Student: A tryptophan in a loop stands out at this site on the target, the proteinase inhibitor I42 chagasin domain-containing protein from Dyadobacter. How does the antibody Fv meet it?

The target sequence is: MKILIVVFGLLAWIGCHDESKDINLEIYEAEATWTNMLAVDGCSWHFSVASGDSTVSLLPDEASKVKIEKELGKSEDYYSFTKVRLKYSLTGAKATVPCGWGATGTFDEIKIVEIKKQ

The starting Fv is: VH: QVQLQQSGPRLVRPSQTLSLTCAISGDSINKKVSVWSWIRQSPSRGLEWLGRTIFVSEWQNDYAVSVKSRITVNPDTSRNQFTLQLNSVTPEDTALYYCARRGYDGKKKPIYAFQYWGQGTLVTVSS VL: QSALTQPASVSGSPGQSITISCTGTSSNIGRYKRVNWYQQHPDKAPKVLLYESSKRASGVSSRFSGSKSGNTASLTISGLQAEDQADYHCSSGDYKKGVVFGGGTKLTVL

Tutor: All structures and binding effects here are computed rather than measured, and may be mistaken. Numbering is sequential along each chain, and residues not called heavy or light belong to the target.

That tryptophan, W101, lies against heavy Y112 and light Y32, R34 and V99. Nearby, target D41 forms salt bridges with heavy R52 and R102, while the heavy loops also cover target A39, V40, Y78 and Y79.

Student: True or false: light G93->E makes the Fv a weaker binder.

Tutor: True, it is predicted to be weaker. This CDR-L3 glycine only grazes W101, and the glutamate variant has no reliable pose. Repulsion from nearby D41 is a plausible cause. The start remains the incumbent, our best so far.

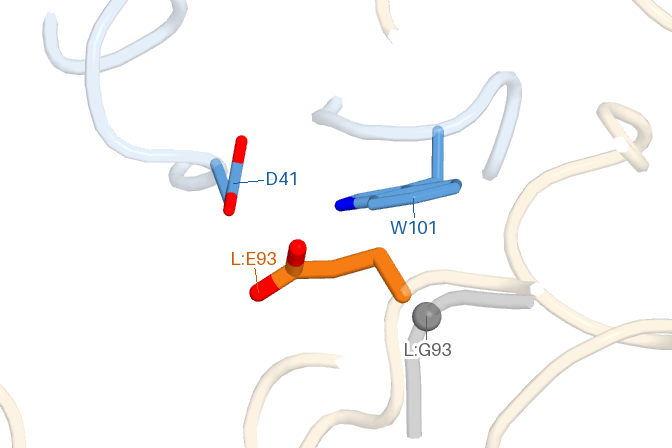
Light G93->E is laid onto the earlier pose near target D41 and W101, with the old residue gray, the new orange and the target blue. In every panel, a dashed line is a polar contact in that particular model; the description keeps to bonds found in a majority of the models.

Student: Could heavy Y112->M give a tighter hold?

Tutor: No, the predicted hold is looser. In CDR-H3, the tyrosine rests against D41, G100 and W101 and hydrogen-bonds to the W101 backbone. Methionine yields no dependable pose, perhaps because it lacks both ring and hydroxyl.

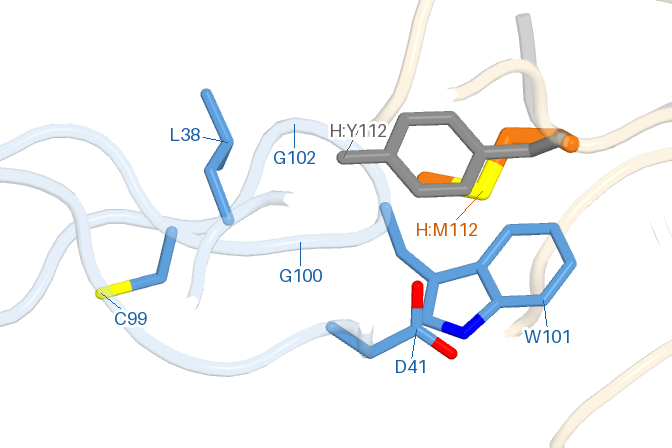
Heavy Y112->M is shown with target L38, D41, G100 and W101.

Student: Is the light Y32->T variant an improvement?

Tutor: No, computed binding is neither better nor worse. The CDR-L1 tyrosine lies against W101 and A103, whereas threonine merely brushes G102. That packing seems dispensable here, though the incumbent keeps its tyrosine.

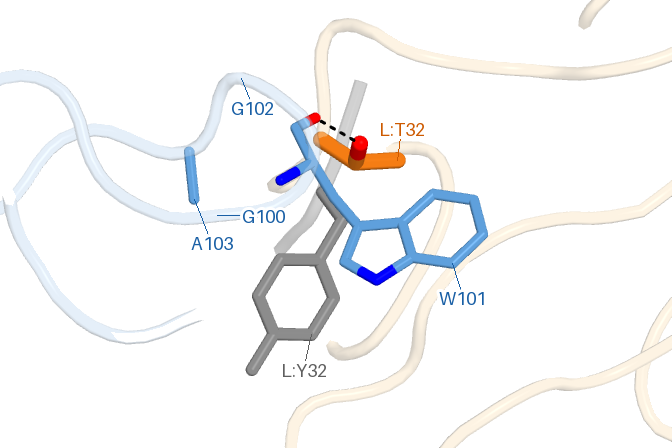
Light Y32->T appears beside target W101, G102 and A103.

Student: How does heavy Y112->L alter the interaction?

Tutor: The modelled interaction is diminished. Tyrosine's packing and backbone hydrogen bond give way to a complex that cannot be placed with confidence. As with methionine, hydrophobic bulk alone appears insufficient.

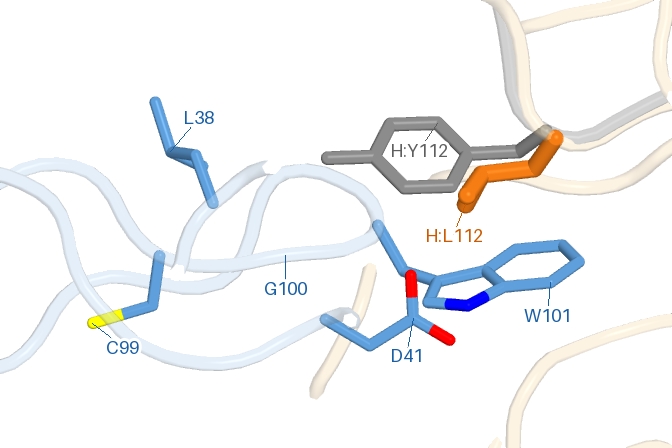
Heavy Y112->L is overlaid on the earlier pose near target L38, D41, G100 and W101.

Student: Real talk, is light G93->K bad news for binding?

Tutor: No, good news: predicted binding rises sharply. Where glycine hardly reaches W101, lysine lies along it and forms a salt bridge with D41. Its hydrocarbon stem suits the ring and its positive tip suits the carboxylate, which may also explain why glutamate fares poorly. Heavy Y112 gains a hydrogen bond to the L38 backbone too. This variant becomes the incumbent.

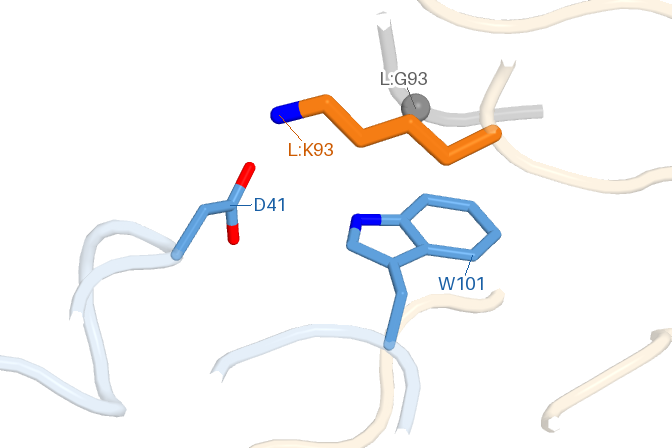
Light G93->K is shown with target D41 and W101.

Student: True or false: light N36->I weakens binding.

Tutor: True, according to the prediction. Isoleucine in CDR-L1 presses against W101, which asparagine only skims, but the light K93 bridge to D41 and the heavy Y112 bond to L38 disappear. The added packing probably disturbs more valuable polar contacts, and asparagine stays.

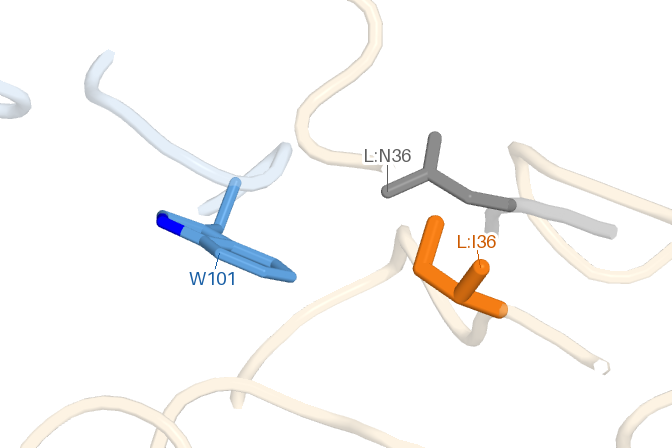
Light N36->I appears next to target W101.

Student: Could heavy V33->G tighten the hold?

Tutor: No, the expected hold stays similar. In the incumbent, this CDR-H1 valine meets A39 and Y79; glycine has only glancing contact with them and V40. Meanwhile heavy V56 gains a backbone hydrogen bond to Y79 and contact with F81, possibly offsetting the loss. The mutation is not kept.

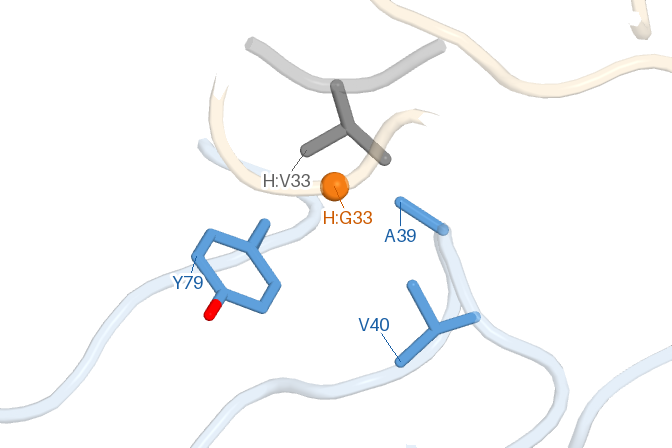
Heavy V33->G is shown among target A39, V40 and Y79.

Student: Does light V99->P improve binding?

Tutor: No, it is predicted to be no better or worse. Valine and proline both sit against W101 from CDR-L3, so either compact nonpolar residue seems adequate. Valine stays.

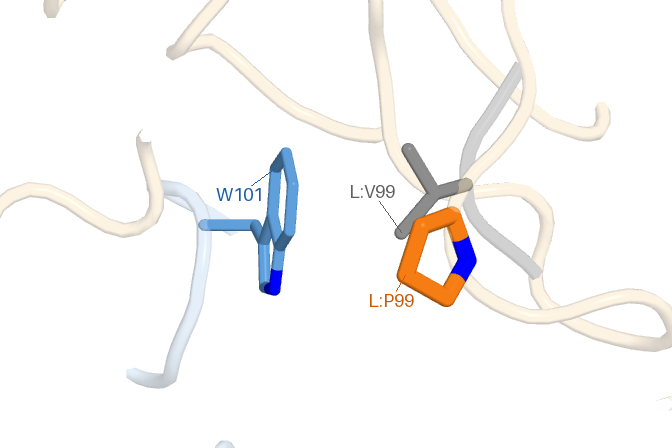
Light V99->P is drawn beside target W101.

Student: What does light R34->Y do to the interaction?

Tutor: The computed interaction is enhanced. Both CDR-L1 residues contact W101 and G102 and make a backbone-to-backbone hydrogen bond with W101, so the contacts alone don't explain the gain. A flat ring may fit this tryptophan and glycine surface better than a flexible, charged arginine. The new incumbent carries light Y34 alongside light K93.

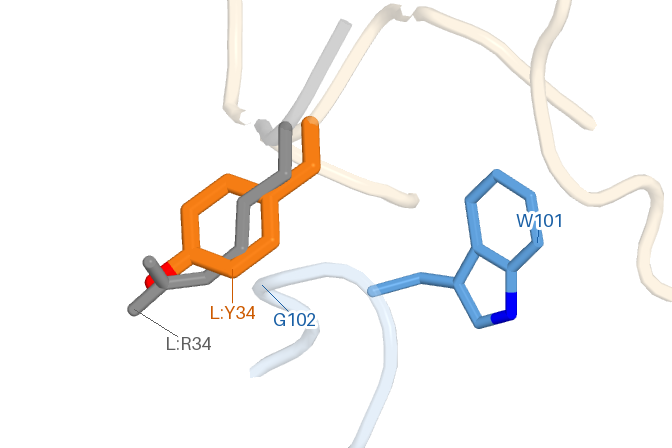
Light R34->Y is shown with target W101 and G102.

Student: Is heavy I54->Y bad news?

Tutor: No, the prediction is neutral. Tyrosine leans on V40 from CDR-H2 just as isoleucine does, while heavy R102 loses its hydrogen bond to the A39 backbone. The larger side chain brings no net benefit and is not adopted.

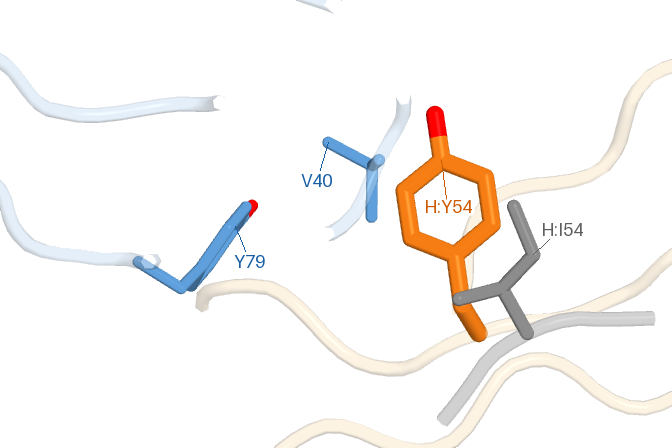
Heavy I54->Y appears with target V40 and Y79.

Student: True or false: heavy V33->G weakens binding now that light Y34 is present.

Tutor: False; predicted binding barely shifts. Valine's packing against A39 becomes faint contact with A39, V40 and Y79, and heavy R102 loses its bond to A39. In possible compensation, heavy K32 settles against Y79 and heavy V56 against F81. The incumbent again keeps valine.

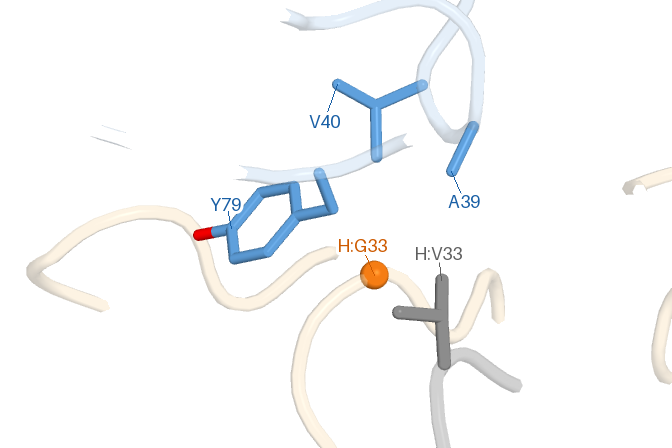
Heavy V33->G is drawn near target A39, V40 and Y79.

Student: Could light Y32->D give a tighter hold?

Tutor: No, the modelled hold is looser. Tyrosine's packing against W101 and A103 dwindles to marginal contact with them and G102. Light K33 picks up A103, but heavy P110 leaves A39, and heavy K108 loses the D77 salt bridge and Y78 contact it has in the incumbent. Since threonine is tolerated in the starting design, the negative charge is a likelier culprit than the missing ring.

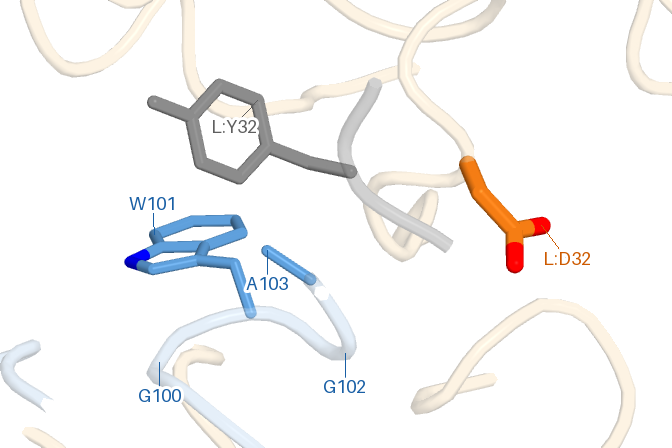
Light Y32->D is shown beside target W101, G102 and A103.

Student: Does the heavy Y112->S variant represent an improvement?

Tutor: No, a predicted regression. Serine still touches W101 but gives up D41, G100 and the hydrogen bond to L38. Heavy R102 also loses its bond to A39, and heavy K108 lets go of D77 and Y78. Taken with methionine and leucine, this suggests the position needs tyrosine's broad ring, perhaps with the hydroxyl at its far end.

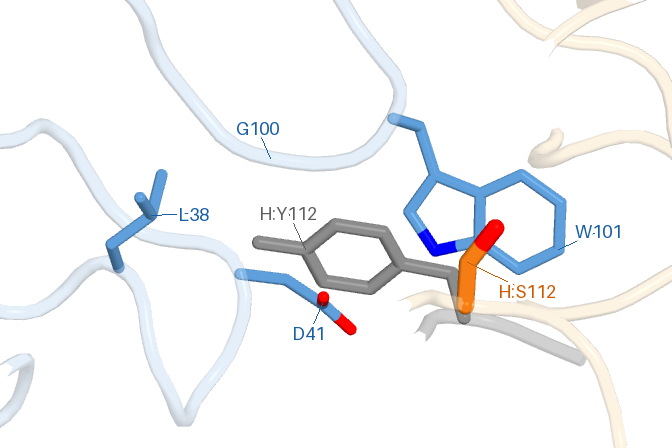
Heavy Y112->S appears among target L38, D41, G100 and W101.

Student: How does light K93->M change the interaction?

Tutor: It is greatly diminished in the prediction. Lysine pairs with D41 and lies along W101, whereas the methionine variant has no trustworthy pose. Methionine is similarly long but uncharged, so the positive charge looks decisive, consistent with the poorer showing of glycine and glutamate.

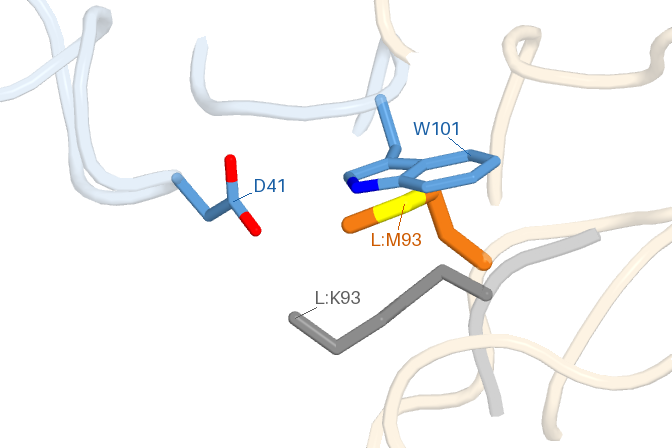
Light K93->M is laid onto the earlier pose beside target D41 and W101.

Student: Frankly, is heavy S34->A bad for binding?

Tutor: No, the computed effect is neutral. Neither residue keeps steady contact with the target from this CDR-H1 position, which is probably why the hydroxyl matters little. Heavy K32 gains contact with Y79, but the incumbent stands.

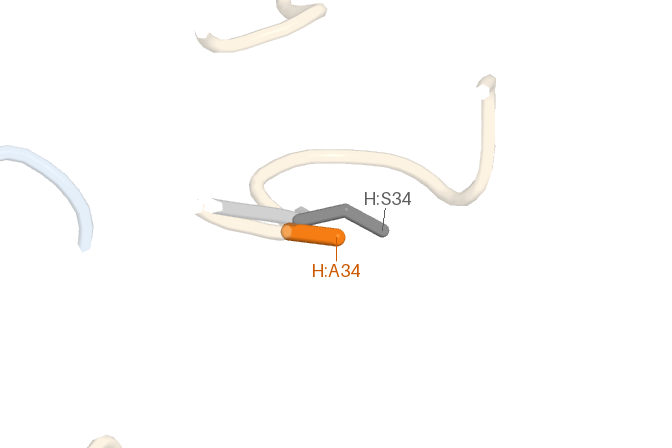
Heavy S34->A is shown with the old binder laid onto the new pose and no target residue close enough to draw.

Student: True or false: heavy I54->V makes a weaker binder.

Tutor: False; expected binding hardly moves. Valine covers V40 as isoleucine and tyrosine do, so this contact appears to accept hydrophobic side chains of quite different sizes. Isoleucine stays.

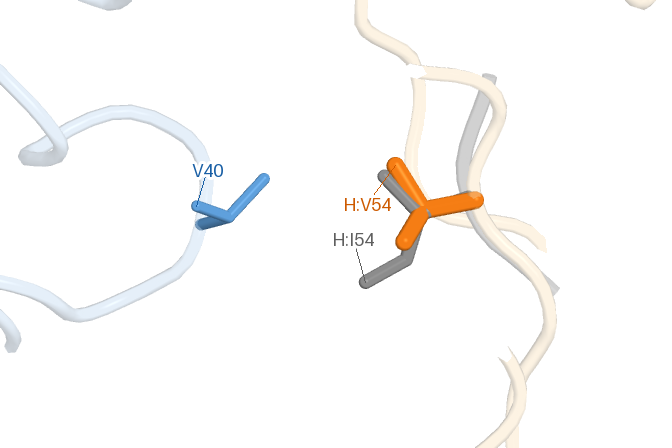
Heavy I54->V is drawn next to target V40.

Student: Which design comes out best overall?

Tutor: The one carrying light G93->K and light R34->Y. It is predicted to bind far better than the start, with a confidently modelled interface.

Its sequence is: VH: QVQLQQSGPRLVRPSQTLSLTCAISGDSINKKVSVWSWIRQSPSRGLEWLGRTIFVSEWQNDYAVSVKSRITVNPDTSRNQFTLQLNSVTPEDTALYYCARRGYDGKKKPIYAFQYWGQGTLVTVSS VL: QSALTQPASVSGSPGQSITISCTGTSSNIGRYKYVNWYQQHPDKAPKVLLYESSKRASGVSSRFSGSKSGNTASLTISGLQAEDQADYHCSSKDYKKGVVFGGGTKLTVL

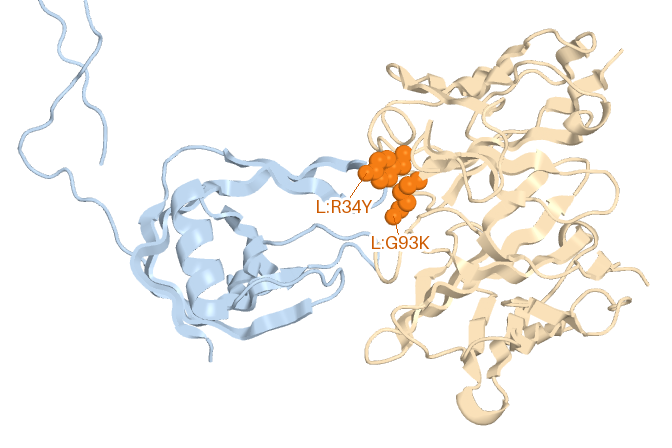
The whole final complex shows the target in pale blue and the binder in pale orange, with light K93 and Y34 as orange spheres.

Student: So what does this target want from a binder?

Tutor: The predictions favor enclosing W101 and surrounding D41 with positive charge. Lysine at light 93 does both, joining heavy R52 and R102 at the aspartate. Tyrosine at heavy 112 also spans the two, and tyrosine is preferred to arginine at light 34, where the CDR-L1 backbone hydrogen-bonds to that of W101. Heavy K108 pairs with D77, and other heavy loop residues cover Y78 and Y79, though no variant directly tests most of those contacts.

There is latitude elsewhere: valine or proline at light 99, tyrosine or threonine at light 32, various hydrophobic residues at heavy 54, and small ones at heavy 33 and 34. The predictions argue against losing the positive charge at light 93, replacing heavy Y112 with a small or nonaromatic residue, putting an acid at light 32, or adding packing at light 36 at the expense of the D41 salt bridge.